# Mutating a nanobody against a Ramlibacter Rid family hydrolase

The target, a Rid family hydrolase from Ramlibacter (possibly one domain of it): MSRIERLPARAPGRSGGSAYKDLVFAVATADDRSVGLKGQAAQALAKIGELLMAQGSDRARILTASVYLADISQKADFEAAWSEWVTADPAEWPMRSCVQAGLPPGILVEVVAAGVRSAPVE

The starting binder, a 118-residue nanobody: EVQLVESGGGLVQAGGSLRLSCAASGSTSISLAMRWYRQAPGKQRELVASIYLRGRTEYVDSVKGRFTISRDNAENTLYLQMNSLKPEDTAVYYCWDFVFNSGFAKYWGQGTQVTVSS

Here is the predicted structure of the unmutated complex.
Amino acid sequence: MSRIERLPARAPGRSGGSAYKDLVFAVATADDRSVGLKGQAAQALAKIGELLMAQGSDRARILTASVYLADISQKADFEAAWSEWVTADPAEWPMRSCVQAGLPPGILVEVVAAGVRSAPVE
Amino acid sequence: EVQLVESGGGLVQAGGSLRLSCAASGSTSISLAMRWYRQAPGKQRELVASIYLRGRTEYVDSVKGRFTISRDNAENTLYLQMNSLKPEDTAVYYCWDFVFNSGFAKYWGQGTQVTVSS
Repeated sequence: MSRIERLPARAPGRSGGSAYKDLVFAVATADDRSVGLKGQAAQALAKIGELLMAQGSDRARILTASVYLADISQKADFEAAWSEWVTADPAEWPMRSCVQAGLPPGILVEVVAAGVRSAPVE
Repeated sequence: EVQLVESGGGLVQAGGSLRLSCAASGSTSISLAMRWYRQAPGKQRELVASIYLRGRTEYVDSVKGRFTISRDNAENTLYLQMNSLKPEDTAVYYCWDFVFNSGFAKYWGQGTQVTVSS
């Protein structure tokens, strides 16, 4: 009996989100790669919010966020988008890691988040 | 594009029951989550109940044990069974559908009035 829930795949071999019991996971990058890091971050974070909501969570219930930047010297532009997106209540702020990583051409940021939801109804 | 039409509202005495329906039409999109919201006069619209892709449900505390959200995939219809109704349940009830198509989209129904008399 499977206990892992998955959002429908948007690409072969992977899903944008999955859940187990009260834990939910989401991953996103920007769809519009023609904009700079702040714009790509805003898009990725918006998608994270949507993916969390689709699984019964939201941005107020994030445990951890892993942020991968193509160029860490541009972290200030990411911080601007993050500050506009994260909730105003410090008690809701997630643990966050932000590091540099090799990303596909045109992708300036990738975000992975883990959050919580109410326990599954059996 | 998805269109949502609610029905089943009306006037009922406290302690009574109603069953709301929300028929979804127009699209073969995958529904990731469906919800009922309600809005009482002069108040903000509030979440009442949610149902997710694999049938997981959630309820606001004030309706737990009295309301049941369910879904009929064959009829493409969302339901809200409302039992033990209270005057505080008086509101316009809205159906909400969160779908995945070429992207994420959210749709609202027009609403159905529920009035619970004391």

The site combined a helical stretch of the target (K47, E50, L51, M53, A54, Q55) with loop residues (E5 to P8, R10, G56, R117). Numbering is sequential along each chain and follows no antibody scheme. All structures and binding effects here were computed, and only experiments could confirm them. Each round was compared with the baseline, the best design up to that point.

## Round 1: L53->W

Binder L53, in CDR2, rested against target P8. With tryptophan there, the design underperformed in silico. No reliable binding pose emerged to explain why, and the starting design remained the baseline.

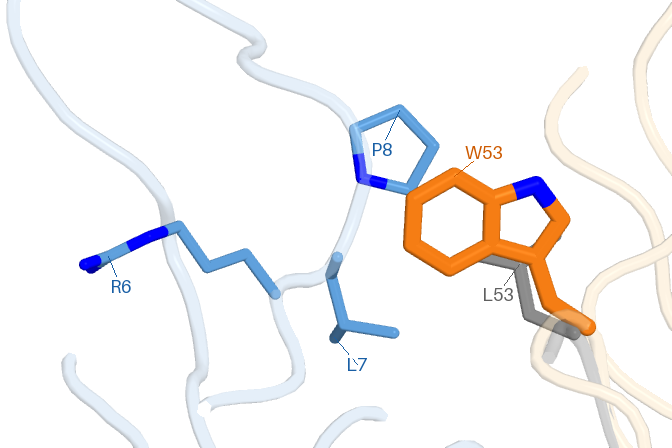
L53->W laid onto the earlier pose near target R6, L7 and P8, with the old side chain gray, the new one orange and target residues blue. In every panel, a dashed line is a polar contact in that particular model; some don't hold up in repeat predictions, and the text doesn't count them.

## Round 2: I30->Y and R56->W

Binder I30, in CDR1, also touched target P8. Binder R56, in CDR2, lay against target P120 and the like-charged R117, and hydrogen-bonded to the S118 backbone. The calculation disfavored the pair. The nanobody's placement was uncertain, and neither mutation could be blamed alone.

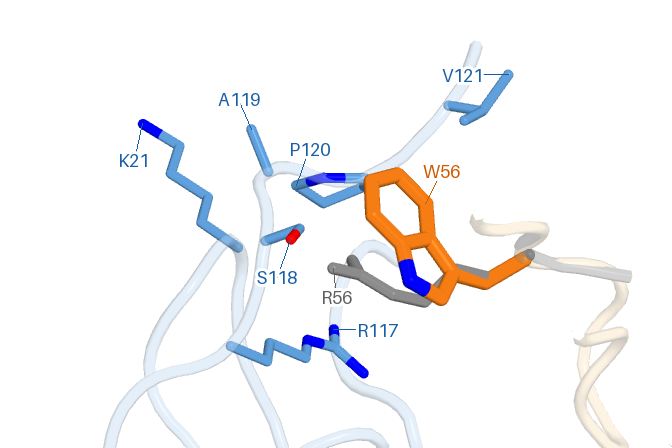
R56->W laid onto the earlier pose near target K21 and R117 to V121.

## Round 3: K106->R

In CDR3, binder K106 formed a salt bridge with target E50 and touched M53. Arginine was predicted to be harmful. It preserved the positive charge, but without a dependable pose the loss went unexplained.

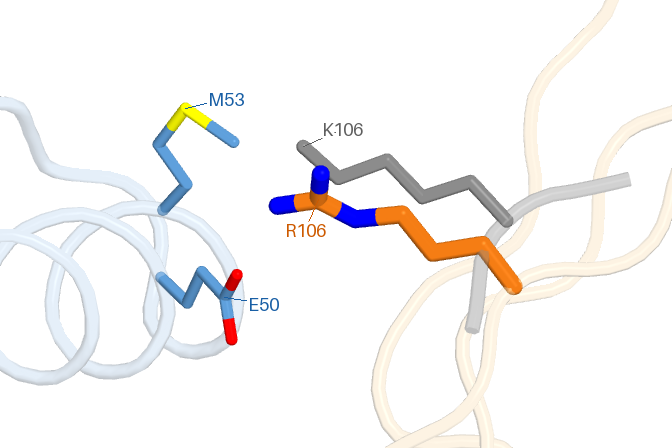
K106->R beside target E50 and M53.

## Round 4: L32->N

Binder L32, in CDR1, contacted target P8 and A54. Predicted binding was reduced with asparagine, and the complex could not be modelled convincingly. A polar amide may be a poor partner for these nonpolar residues.

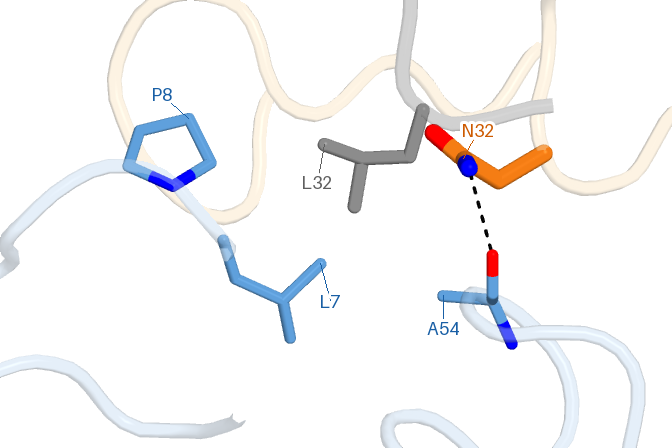
L32->N beside target L7, P8 and A54.

## Round 5: R54->K

Binder R54, in CDR2, lay against target E5. The lysine variant underperformed in silico. It yielded no trustworthy pose, so the cost of exchanging one long, positive side chain for another had no clear cause.

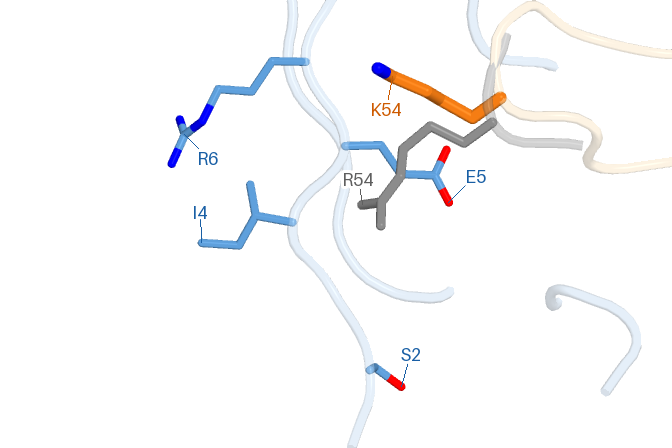
R54->K beside target S2, I4, E5 and R6.

## Round 6: L53->H and R56->F

These mutations replaced the binder leucine on target P8 and the arginine beside target R117, S118 and P120. Together they were predicted to be harmful, and the pose was unresolved. As in round 2, a ring at binder position 56 was not tested alone.

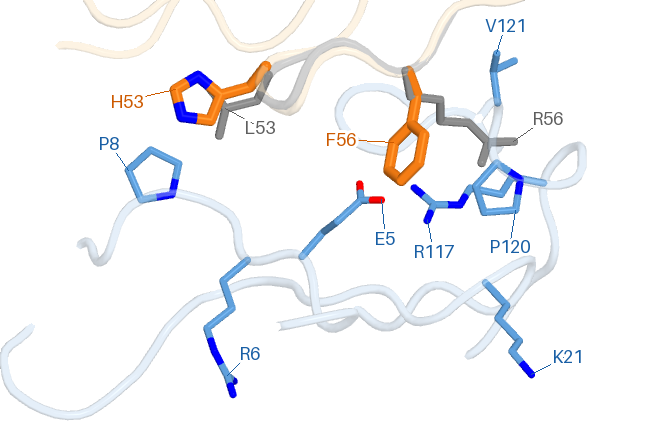
R56->F and L53->H laid onto the earlier pose near target E5, R6, P8, K21, R117, P120 and V121.

## Round 7: E58->Y

Binder E58, in CDR2, touched target S118. Tyrosine was disfavored by the calculation. Its extra bulk might have fitted poorly, but no credible pose was available to check this.

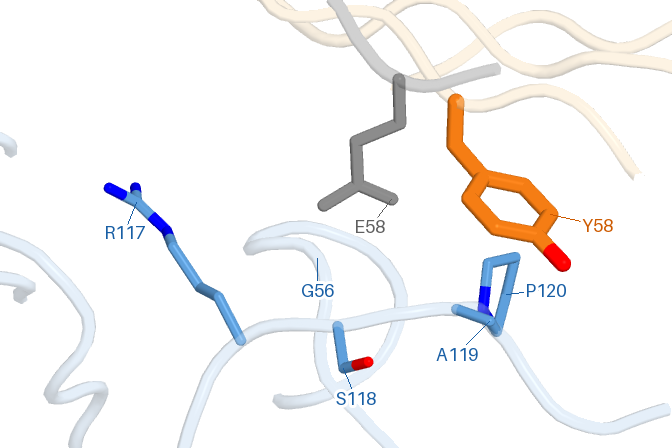
E58->Y beside target G56 and R117 to P120.

## Round 8: R54->P and F98->L

Binder R54 met target E5, while F98, in CDR3, covered target E50, M53 and A54. Predicted binding was reduced for the pair, which found no well-defined pose. Proline could have constrained CDR2, or leucine could have covered less of the helix.

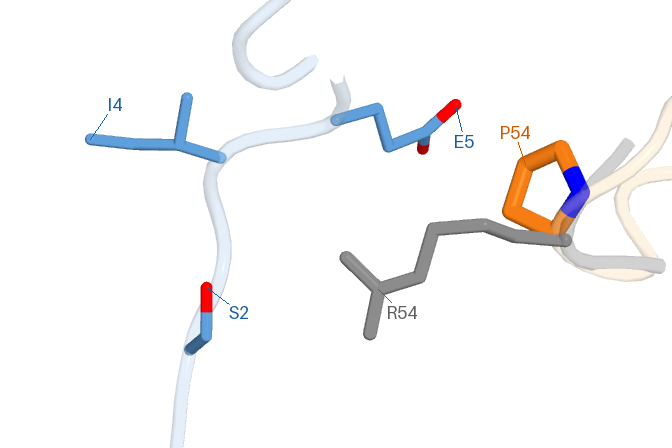
R54->P laid onto the earlier pose near target S2, I4 and E5.

## Round 9: R54->A

This mutation cut the binder side chain beside target E5 down to a methyl group. The variant outperformed the starting design in silico and became the baseline. Alanine still touched E5, so the contact needed no positive charge. Given the lysine result, a short side chain may simply fit here more easily than a long, flexible one.

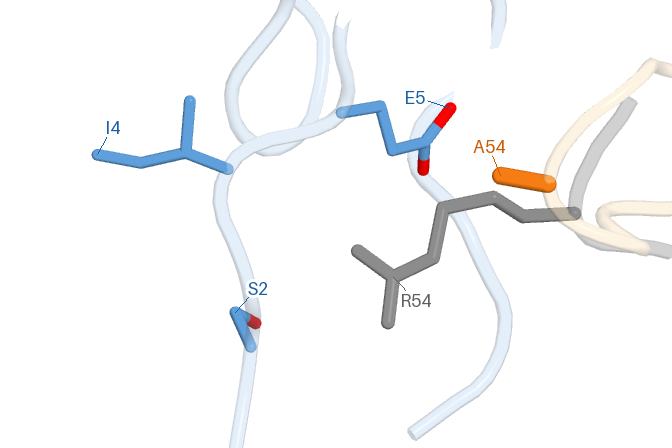
R54->A beside target S2, I4 and E5.

## Round 10: I30->V and F104->L

Binder I30 touched target P8, and F104, in CDR3, spanned target E50 and L51. The calculation disfavored shrinking both. V30 kept its P8 contact, whereas L104 reached E50 but no longer L51. That lost hydrophobic contact was a plausible cause, although the mutations were not separated.

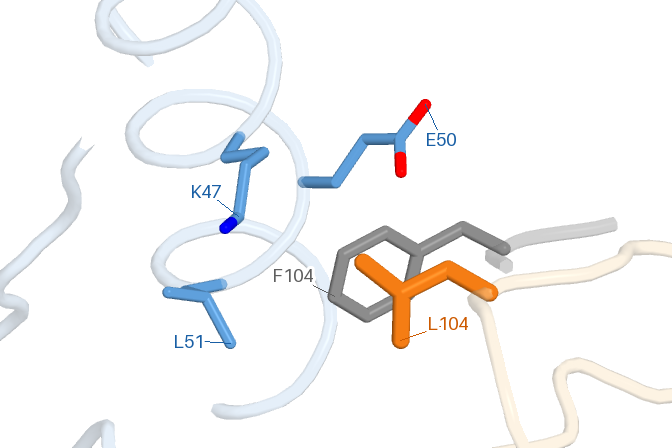
F104->L beside target K47, E50 and L51.

## Round 11: N101->S and K106->R

Binder N101, in CDR3, had no consistent target contact, and K106 paired with target E50 while touching M53. Predicted binding improved, and both mutations joined R54->A in the baseline. S101 grazed target R10, and R106 kept both of the lysine's interactions.

K106->R had been disfavored alone in round 3, so its effect may have depended on binder A54 or S101. Serine was never tested by itself, and the gain could be credited only to the pair.

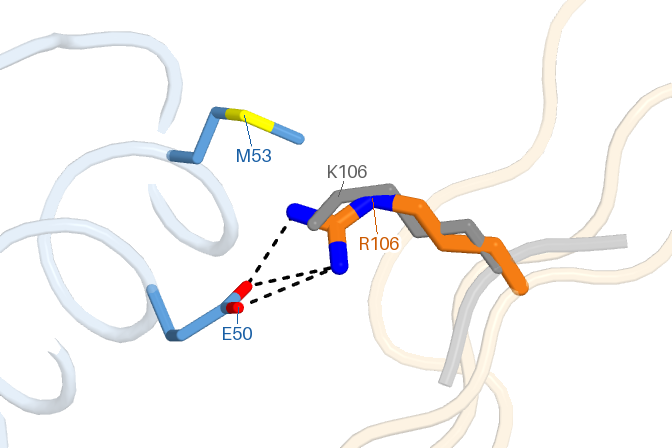
K106->R beside target E50 and M53.

## Round 12: L53->E and E58->N

Binder L53 sat on target P8, while E58 now only brushed target G56 and S118. This combination underperformed by a wide margin in silico and left the pose in doubt. A carboxylate against the nonpolar proline ring may have been costly, but asparagine could also have contributed.

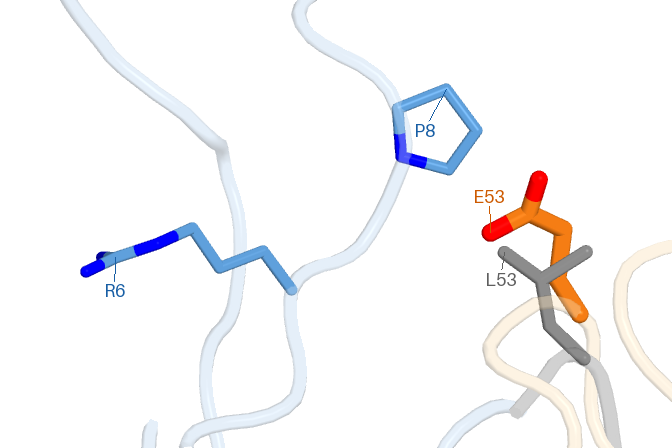
L53->E beside target R6 and P8.

## Round 13: R35->V

Binder R35, at the end of CDR1, made only glancing contact with target M53. Valine was predicted to be very harmful, and no convincing complex formed in the model. So light a contact did not explain the loss; the arginine may have supported neighboring binder residues.

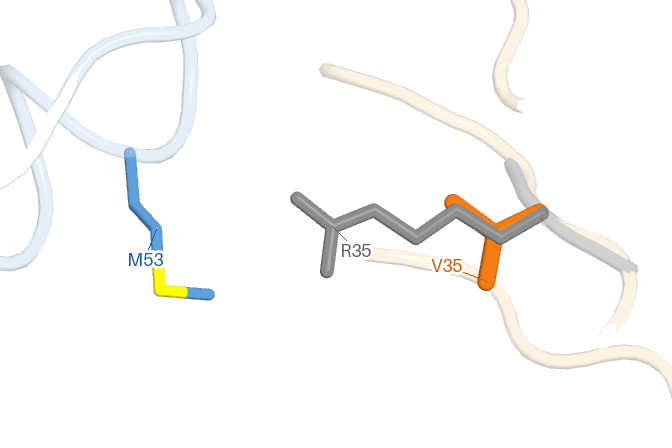
R35->V laid onto the earlier pose near target M53.

## Round 14: L53->W

The binder leucine against target P8 was again replaced by tryptophan, now alongside A54, S101 and R106. The calculation favored the variant, making it the baseline. W53 reached target L7 as well as P8. Elsewhere, binder R56 lost its hydrogen bond to the target S118 backbone, and binder W96 lost contact with target M53.

Aromatic rings often stack well on proline, and the broader contact may have outweighed those losses. Yet the same mutation had underperformed in round 1, so any advantage apparently depended on the intervening changes, perhaps the smaller neighbor at binder position 54.

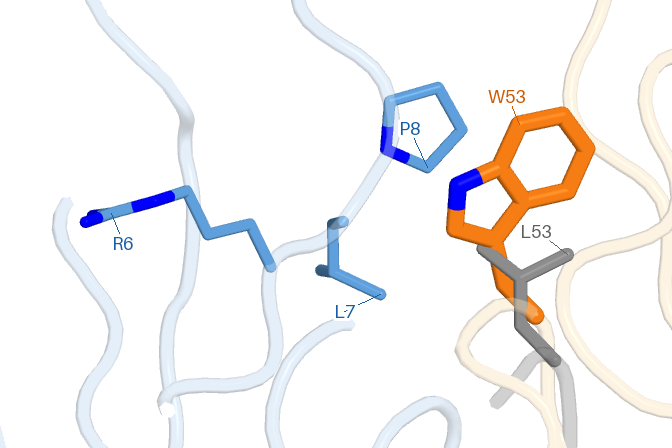
L53->W beside target R6, L7 and P8.

## Round 15: A54->S and F98->Y

Binder A54 touched target E5, and F98 lay across target E50, M53 and A54. Adding a hydroxyl to each sharply reduced predicted binding.

S54 hydrogen-bonded to target E5 and, through its backbone, to R3. Y98 hydrogen-bonded to the side chain and backbone of target E50 while still touching M53 and A54, and binder R56 gained a salt bridge with E5. These additions did not explain the decline, though polar groups pay a price for shedding water that new bonds may not repay.

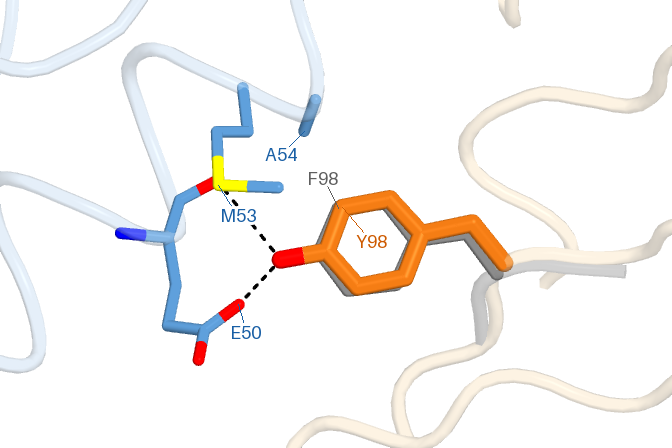
F98->Y beside target E50, M53 and A54.

## Round 16: F98->I

Here the binder ring over target E50, M53 and A54 was replaced on its own. Isoleucine was strongly disfavored by the calculation, and the baseline stood.

I98 kept E50 and A54 but lost M53, and binder Y52 lost its contact with target A54. Meanwhile, binder R35 hydrogen-bonded to the M53 backbone, R106 touched M53, and R56 formed a salt bridge with E5. These gains apparently could not replace a flat ring's coverage of the helix.

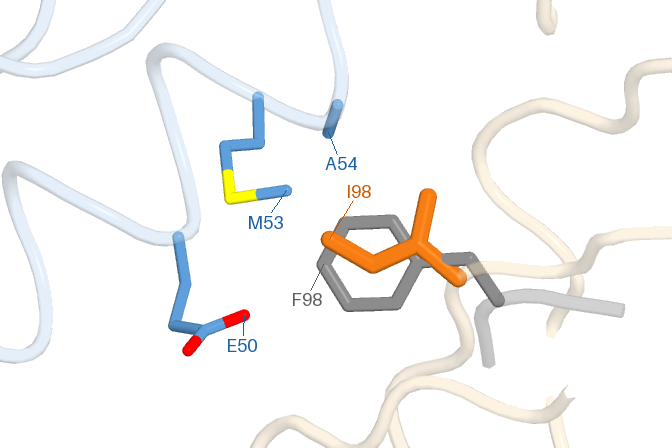
F98->I beside target E50, M53 and A54.

## The resulting design

The best design came from round 14 and carried L53->W, R54->A, N101->S and K106->R. It far outperformed the starting nanobody in silico, although its predicted interface was only moderately certain.

Its sequence: EVQLVESGGGLVQAGGSLRLSCAASGSTSISLAMRWYRQAPGKQRELVASIYWAGRTEYVDSVKGRFTISRDNAENTLYLQMNSLKPEDTAVYYCWDFVFSSGFARYWGQGTQVTVSS

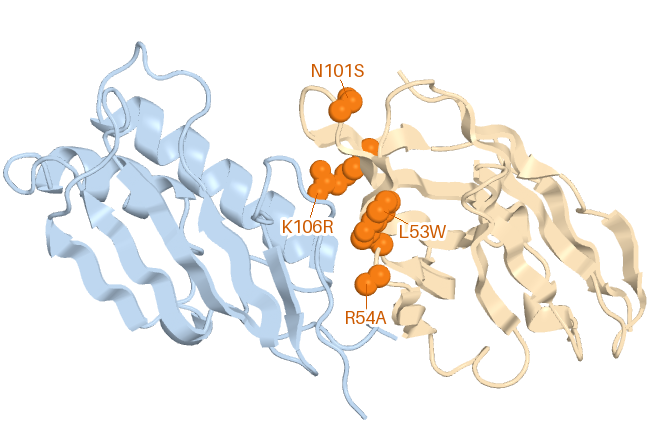
The whole final complex, with the target pale blue, the binder pale orange and side chains that differ from the start as orange spheres.

## What this target wants from a binder

The predictions favor nonpolar coverage of two patches. On the target's L7 and P8 loop, binder I30, L32 and W53 gathered around the proline, with tryptophan favored only in the later background. On the helix, binder F98 covered E50, M53 and A54, F104 met E50 and L51, and Y52 met A54, Q55 and G56. Phenylalanine at 98 had the clearest support, since every variant replacing it was disfavored.

Around these patches, the calculations favor a small alanine at binder 54 beside target E5, and a positive residue at 106 paired with target E50. Arginine there was favored together with S101, whose backbone hydrogen-bonded to target R10 in the final model, where binder F100 also touched R10.

The predictions argue for keeping binder R35 and, less firmly, R56 and E58. They discourage polar replacements facing P8, smaller side chains over the helix, and hydroxyls added merely to gain hydrogen bonds. A mutation disfavored in one background may still deserve another test once the binder has changed.